# A nanobody against the N-terminal cyclin domain of Cig2

The surface covered by this nanobody lies on the N-terminal cyclin domain of Cig2, a G2/mitotic-specific cyclin from *Schizosaccharomyces pombe*. It is mostly helical, mixing aliphatic and aromatic side chains with glutamates, and extends onto a loop bearing an aspartate.

Target sequence: EIFEYIRKLDLKCLPNPKYMDQQKELTWKMREILNEWLVEIHSNFCLMPETLYLAVNIIDRFLSRRSCSLSKFQLTGITALLIASKYEEVMCPSIQNFVYMTDGAFTVEDVCVAERYMLNVLNFDLS

Starting nanobody: DVQLVESGGGLVQPGGSLRLSCAASGFTFSSLAMGWFRQAPGKEREFIGAIARAGTSTYYAVSEKGRFTISRDNSKNTLYLQMNSLRPEDTAVYYCAASLHFSLMRREESVGYWGQGTLVTVSS

The two are predicted to dock like this:
Amino acid sequence: EIFEYIRKLDLKCLPNPKYMDQQKELTWKMREILNEWLVEIHSNFCLMPETLYLAVNIIDRFLSRRSCSLSKFQLTGITALLIASKYEEVMCPSIQNFVYMTDGAFTVEDVCVAERYMLNVLNFDLS
Amino acid sequence: DVQLVESGGGLVQPGGSLRLSCAASGFTFSSLAMGWFRQAPGKEREFIGAIARAGTSTYYAVSEKGRFTISRDNSKNTLYLQMNSLRPEDTAVYYCAASLHFSLMRREESVGYWGQGTLVTVSS
Repeated sequence: EIFEYIRKLDLKCLPNPKYMDQQKELTWKMREILNEWLVEIHSNFCLMPETLYLAVNIIDRFLSRRSCSLSKFQLTGITALLIASKYEEVMCPSIQNFVYMTDGAFTVEDVCVAERYMLNVLNFDLS
Repeated sequence: DVQLVESGGGLVQPGGSLRLSCAASGFTFSSLAMGWFRQAPGKEREFIGAIARAGTSTYYAVSEKGRFTISRDNSKNTLYLQMNSLRPEDTAVYYCAASLHFSLMRREESVGYWGQGTLVTVSS
């Protein structure tokens, strides 16, 4: 009980300094907000829970290896969800559906470029 | 480092108009969605409306539709709230807010940054 309380307080009250120390423009608060946005999209597309878990994992692994500007953070999140959807879903929503959720901030081409880049960064650490 | 500073509040008569401004600094303004909240005395803070990072889409709380207009000027790092046909019930502290996506702005727990607020009083 006491150890669980201390663990929950540590997770709730303290940022992970290793993770965000490499990120100049991001904070743990913004990382949590990205998750909330992805949950909304996940619900709208009726995706499997496994798809969301994989997307979160993809984002965290990517941010552990590369810095991300605030302007590209939404792109990173939506692209991770697209990648996870291609892996987990029987019927993956079209790329146009993912792009639509960005309200004109990004194009299909932006997502395609981001997908290729993120997969290259991750392909060397899949073991 | 992130600052949101509201201005333009004050005393206005019922039926009048007022334009609030929110000056943003410490981040790339066009990277975030922006919105307005207000808190009347003794009440919970309530959502007014939000605008997408590029200014392409707006969303308003149902009760405020038609009287309030949200706009932004990304070249000036400024968010605006035009309030028309003001009523005594609009008396509140008005807060500027920023978050990752404007769809999240309806929930104050999903706001990433807050201003300090500006008081608007609607009274004879």

All structures described here, and all gains, losses and neutral effects, are computational estimates rather than measurements. Each round applies script-chosen substitutions to the parent sequence, meaning the best design so far. Numbering is sequential along each chain and follows no antibody scheme. Residues belong to the binder unless marked as the target's.

## The helical face and its borders

In round 1, p.Leu32Ile/p.Ser103Lys/p.Glu109Arg has an unfavorable predicted effect on binding. Arg109 in CDR3 gains a salt bridge to target Glu36, but Lys103 loses serine's hydrogen bond to target Glu40. Ile32 still meets target Leu70, while Arg53 releases target Ser71 and Ala105. These losses may outweigh the new charge pair.

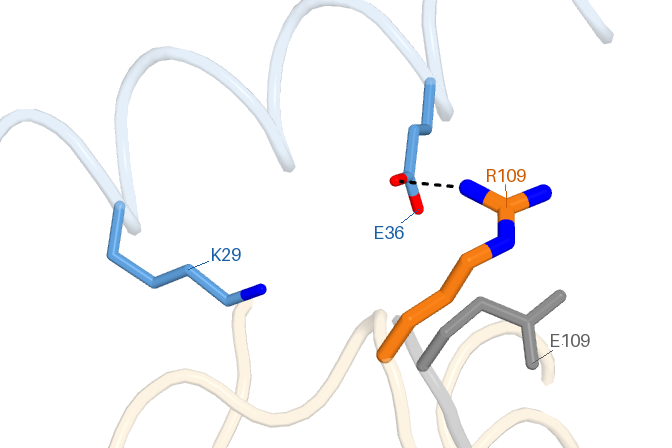
The p.Glu109Arg substitution beside target Lys29 and Glu36, with the old side chain gray, the new one orange and target residues blue. Each close-up shows one of several predicted models, with close polar atoms joined by dashes; the text follows the consensus of the predictions, so the two can differ.

Introducing p.Ser31Ala/p.Ala52Asn/p.Ser57Asn in round 2 increases predicted affinity, and this variant becomes the parent sequence. Asn52 in CDR2 forms a hydrogen bond to target Asp103, which alanine's methyl cannot do, while His101 gives up its own. Ala31 keeps the CDR1 packing against target Leu70 and Ser71, and Asn57 only grazes the aspartate. Asn52 plausibly contributes, though its effect is not isolated.

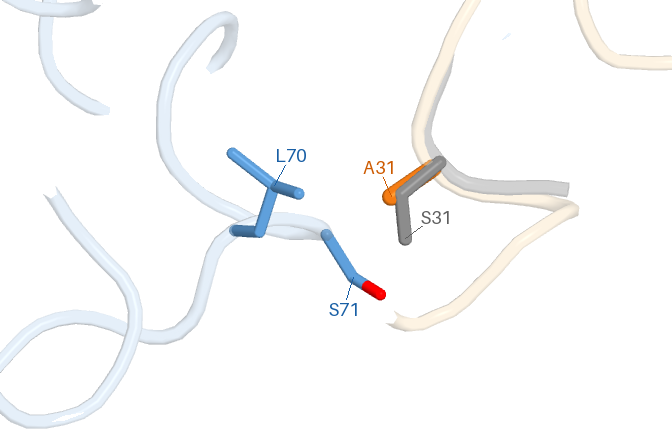
The p.Ser31Ala substitution with target Leu70 and Ser71.

In round 3, p.Ser110Tyr is predicted to preserve the affinity of the parent sequence and is not retained. Tyrosine keeps serine's hydrogen bond to target Glu36 and adds packing against target Ile33 and Glu36, with no evident benefit.

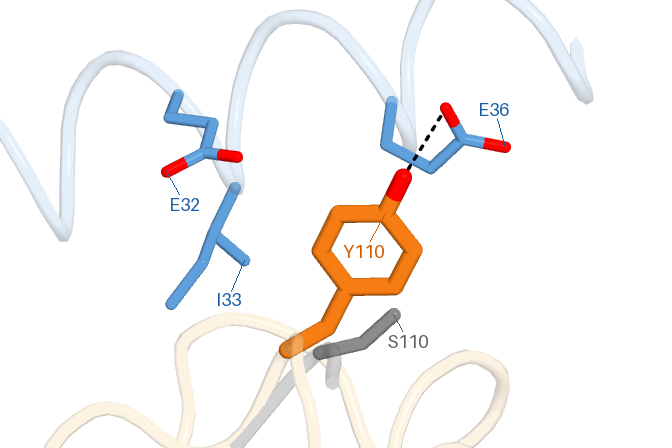
The p.Ser110Tyr substitution with target Glu32, Ile33 and Glu36.

With p.His101Val/p.Ser103Met/p.Tyr113Ser in round 4, computed affinity stays about where it was, and the parent sequence stands. Val101 and Met103 both lie against target Trp37, but hydrogen bonds to target Met101 and Glu40 disappear, as does the contact of Tyr113 with target Met30. New nonpolar packing may offset these losses.

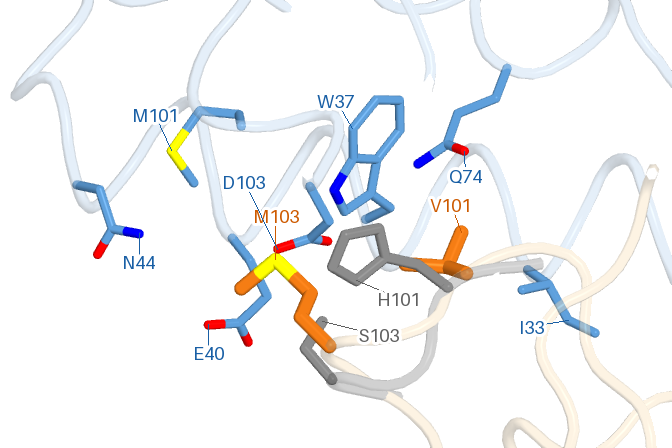
The p.His101Val/p.Ser103Met pair amid target Ile33, Trp37, Glu40 and Met101.

Round 5 brings p.Ala54Val/p.Phe102Arg/p.Ser110Tyr; modelled binding improves slightly, and all three are carried forward. Val54 reaches target Gly104, and Arg102 replaces aromatic packing against target Asp103 with a salt bridge, a natural match for a carboxylate. Since Tyr110 alone is neutral, the gain probably involves the other substitutions.

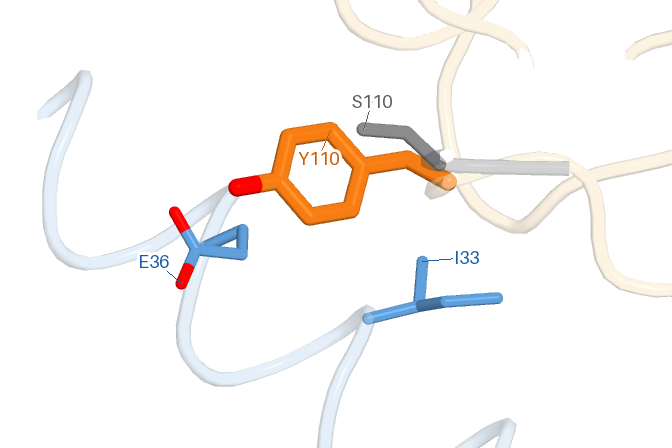
The p.Ser110Tyr substitution beside target Ile33 and Glu36.

## CDR3 and the surface around target Trp37

Carrying p.Asn52Lys/p.Leu100Ile/p.Leu104Tyr in round 6, the binder forms a far weaker predicted interaction, with no reliable placement on the target. In the parent sequence, Asn52 bonds to the backbone of target Asp103, Leu100 nestles among target Ile33, Leu34 and Phe73, and Leu104 rests against target Glu36 and Trp37. Altered length, branching or bulk could spoil any of these fits.

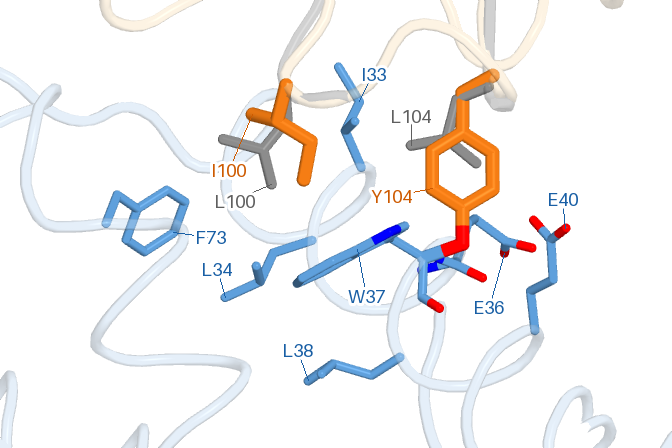
The p.Leu100Ile/p.Leu104Tyr pair with target Ile33, Leu34, Glu36, Trp37 and Phe73.

For p.Ser99Val/p.His101Phe/p.Leu104Glu in round 7, the computed effect is strongly unfavorable. The binder shifts, and Phe101 gains packing around target Leu34 and Phe73 but lacks histidine's hydrogen bond to the backbone of target Met101. Val99 makes no lasting contact. Glu104 abandons leucine's place against target Glu36 and Trp37, perhaps repelled by that acidic helix.

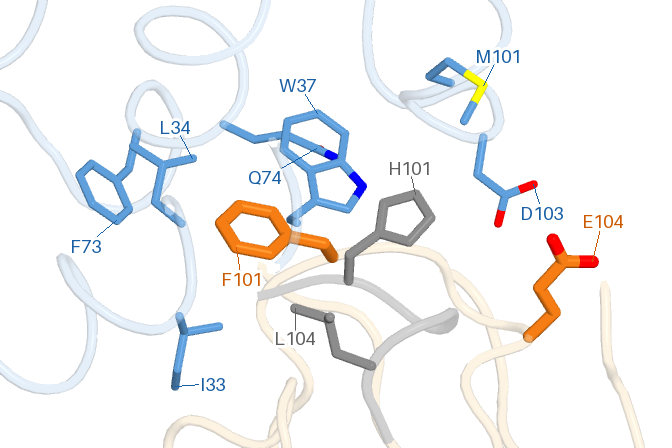
The p.His101Phe/p.Leu104Glu pair with target Leu34, Trp37, Phe73, Met101 and Asp103.

Introducing p.Val111Ile in round 8 leaves expected affinity essentially unchanged, and it is set aside. Either side chain merely brushes target Lys29 and Ile33, so an extra methylene probably has little to engage.

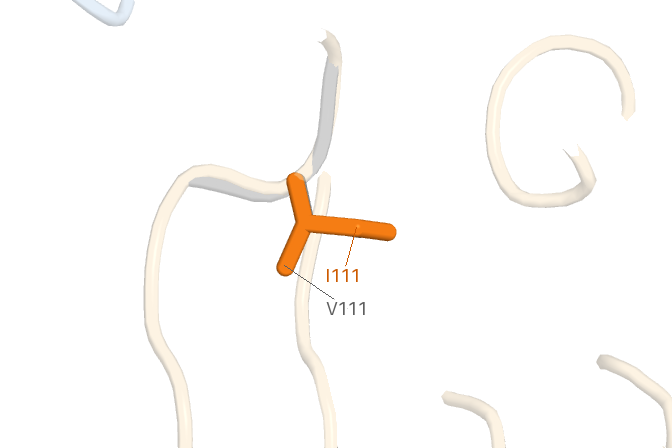
The p.Val111Ile substitution, with no target residue near enough to be drawn.

In round 9, p.Arg53Tyr/p.Leu100His/p.Tyr110Arg is predicted to reduce affinity greatly relative to the parent sequence. No dependable bound arrangement emerges, so the new contacts are unknown. Polar histidine may suit leucine's hydrophobic site poorly, but replacing Arg53 and Tyr110 also puts their hydrogen bonds to target Ser71 and Glu36 at risk.

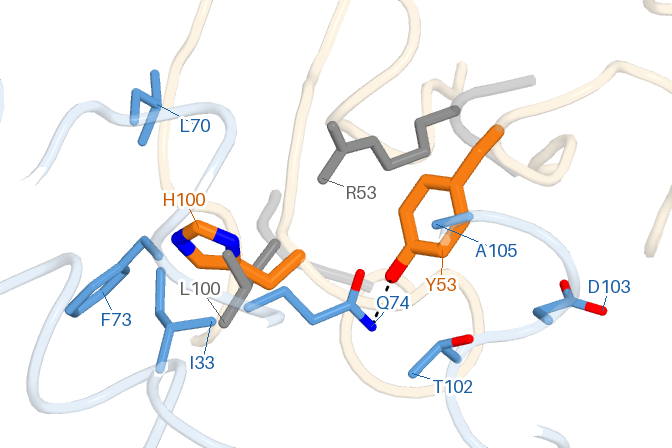
The p.Arg53Tyr/p.Leu100His pair with target Ile33, Phe73, Gln74 and Ala105.

With p.Leu104Ile/p.Tyr110Lys/p.Gly112Arg in round 10, modelled affinity falls slightly. Ile104 stays against target Trp37, Lys110 forms a salt bridge with target Glu36, and Arg112 spreads over target Lys29, Met30 and Ile33. However, Glu109 loses its backbone hydrogen bond to target Lys29 and Tyr113 leaves target Met30, suggesting that the added bulk displaces neighbors.

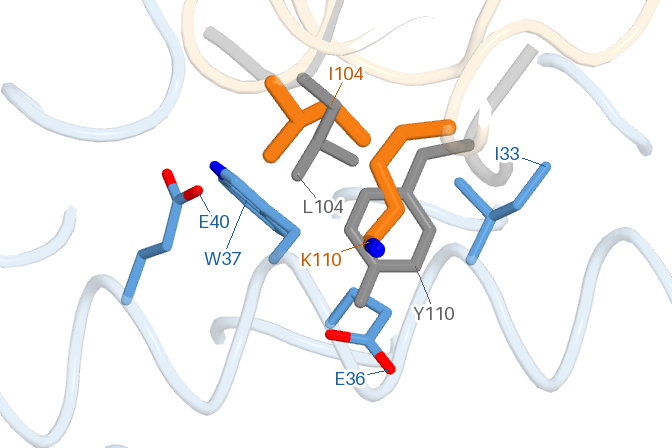
The p.Leu104Ile/p.Tyr110Lys pair with target Ile33, Glu36, Trp37 and Glu40.

## Around target Met30 and Leu70

Round 11 brings p.Ser99Thr/p.Met105Pro/p.Gly112Ala; predicted binding persists about unchanged, and the parent sequence is kept. Positions 99 and 105 have little or no contact before or after. Ala112 reaches target Met30, while Leu100 rearranges its packing and loses its backbone hydrogen bond to target Gln74. Gains and losses may cancel.

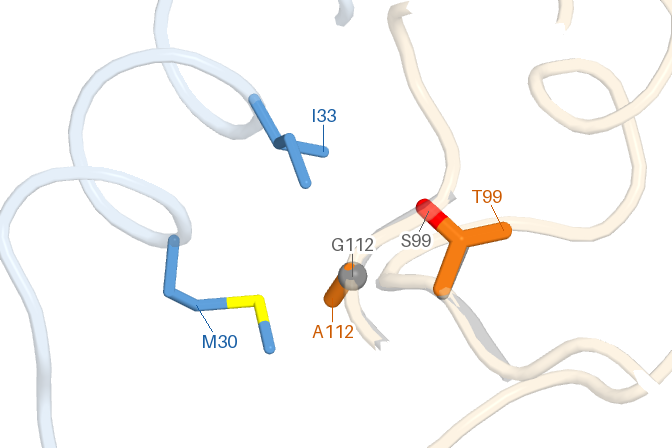
The p.Ser99Thr/p.Gly112Ala pair near target Met30 and Ile33.

Carrying p.Leu32Val in round 12, the binder is expected to hold the target more weakly than the parent sequence does. This CDR1 leucine spans target Met30 and Leu70, whereas valine reaches only the latter. Arg53 and Leu100 also shed some packing. Valine appears too short to bridge the two helical segments.

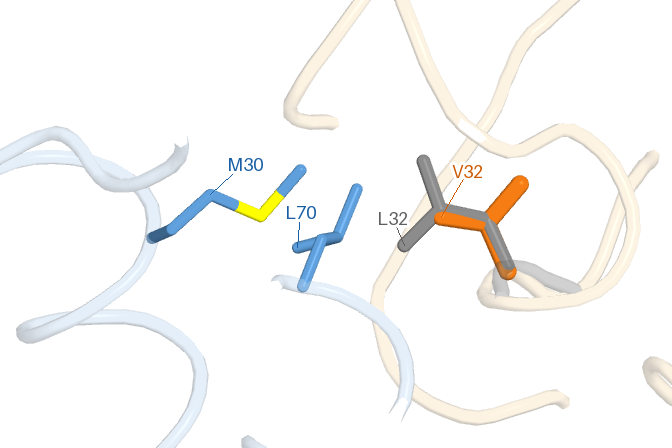
The p.Leu32Val substitution with target Met30 and Leu70.

## The target's Asp103 loop and neighboring helices

In round 13, p.Arg53Ala/p.His101Asn/p.Gly112Ala has a slightly unfavorable computed effect. Asn101 stays against target Trp37 and bonds to target Gln74, and Ala112 meets target Met30. Ala53 loses arginine's hydrogen bond to the backbone of target Ser71 and its packing against target Ser71, Ala105 and Phe106, a plausible source of the decline.

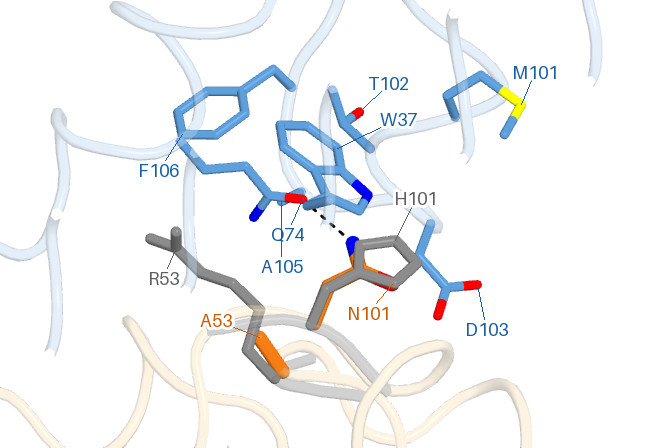
The p.Arg53Ala/p.His101Asn pair with target Trp37, Gln74, Ala105 and Phe106.

Introducing p.Val54Asn in round 14 leaves predicted affinity much the same, so valine stays. Packing against target Gly104 gives way to a hydrogen bond with its backbone. This part of the loop seems to accept either kind of contact.

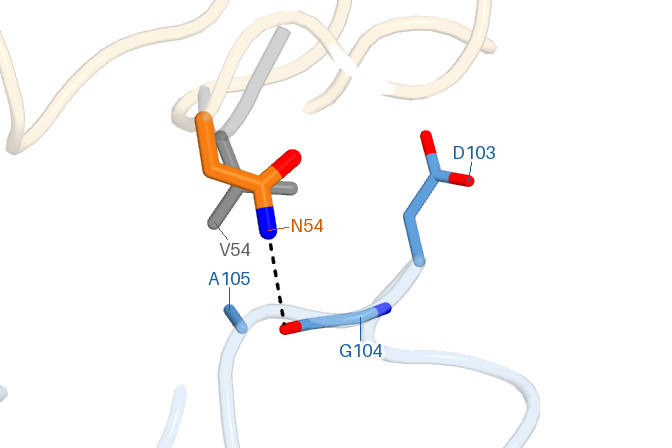
The p.Val54Asn substitution beside target Asp103, Gly104 and Ala105.

In round 15, p.His101Asn is predicted to preserve affinity, and the parent sequence keeps histidine. Asparagine maintains both the packing against target Trp37 and the hydrogen bond to the backbone of target Met101, adding a bond to target Gln74. An amide apparently can stand in for the imidazole, which points toward Ala53 as the liability in round 13.

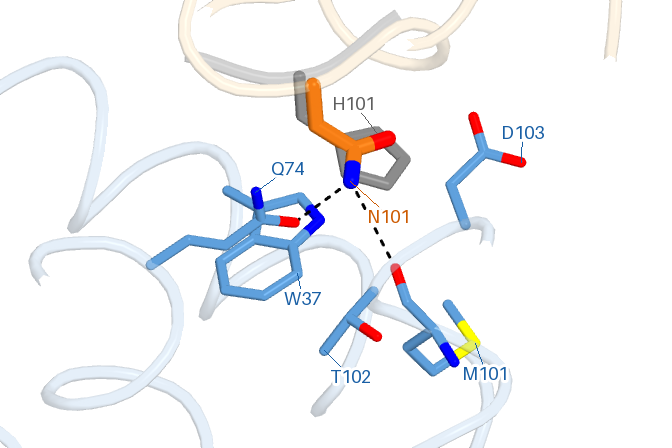
The p.His101Asn substitution with target Trp37, Gln74 and Met101.

With p.Asn52His/p.Arg53Gln/p.Tyr110Asn in round 16, computed affinity falls sharply. His52 keeps the bond to the backbone of target Asp103, but Gln53 loses arginine's contacts and Asn110 no longer hydrogen-bonds to target Glu36. Val54 and Asn57 also disengage from the target loop, so a general loosening of CDR2 may contribute.

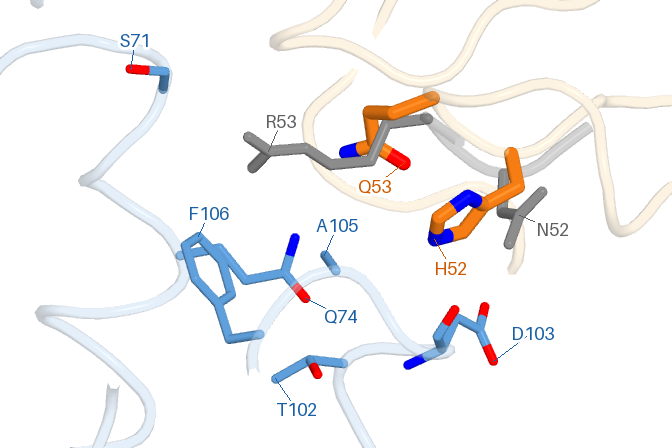
The p.Asn52His/p.Arg53Gln pair with target Ser71, Gln74, Asp103, Ala105 and Phe106.

Round 17 brings p.Gly112Ala alone; modelled binding improves slightly, and the substitution is kept. Where glycine only skims the surface, alanine sets a methyl against target Met30. Leu104 gains contact with target Glu40, and Tyr110 with target Ile33. The methyl probably fills a small gap, a benefit that accompanying substitutions may mask in rounds 11 and 13.

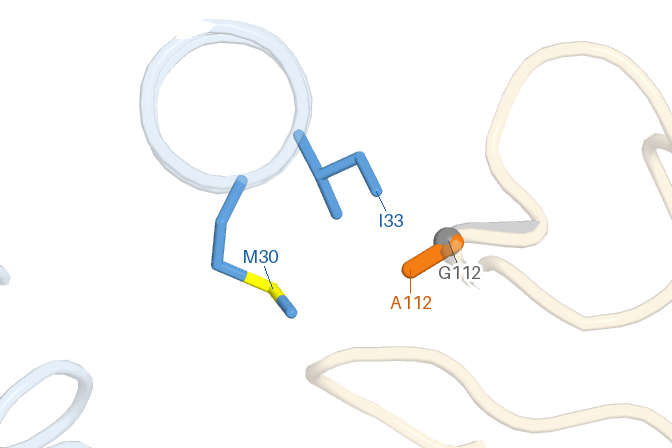
The p.Gly112Ala substitution with target Met30 and Ile33.

## The interface as a whole

The best design combines rounds 2, 5 and 17 as p.Ser31Ala/p.Ala52Asn/p.Ala54Val/p.Ser57Asn/p.Phe102Arg/p.Ser110Tyr/p.Gly112Ala. Its predicted binding is far better than that of the starting nanobody, and its interface is modelled with confidence.

Final nanobody: DVQLVESGGGLVQPGGSLRLSCAASGFTFSALAMGWFRQAPGKEREFIGAINRVGTNTYYAVSEKGRFTISRDNSKNTLYLQMNSLRPEDTAVYYCAASLHRSLMRREEYVAYWGQGTLVTVSS

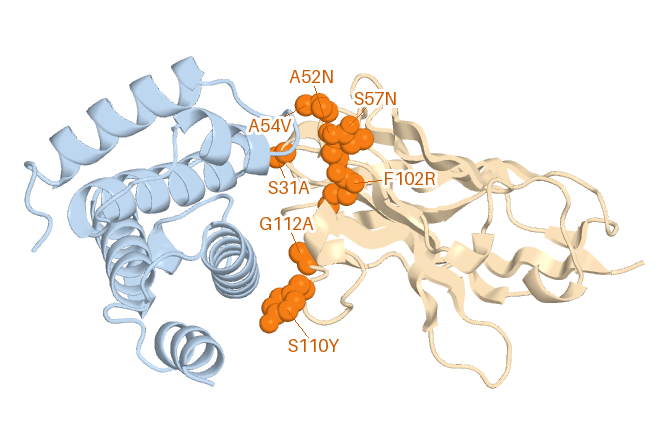
The whole final complex, with the target pale blue, the binder pale orange and side chains that differ from the start as orange spheres.

On the target's helices, the predictions favor closely fitted nonpolar side chains. The clearest cases are Leu32, spanning target Met30 and Leu70, and a small alanine at 112. They also favor keeping Leu100 against target Leu34 and Phe73, and Leu104 against target Trp37, although that evidence comes from combined substitutions. Position 101 suits histidine or asparagine, which can both pack and donate a hydrogen bond.

Around this core, the favored design meets the target's acids with donors and positive charges: Asn52, Asn57 and Arg102 at target Asp103, and Ser103, Arg107 and Tyr110 along target Glu36 and Glu40. The long Arg53 side chain links target Ser71 to the nearby loop. Positions 54, 110 and 111 allow some variation.

The predictions argue against shortening Leu32 and, less directly, against replacing Arg53, reshaping Leu100 or making it polar, and placing an acid or a large ring at 104. An added salt bridge offers no assured gain when established contacts are lost alongside it.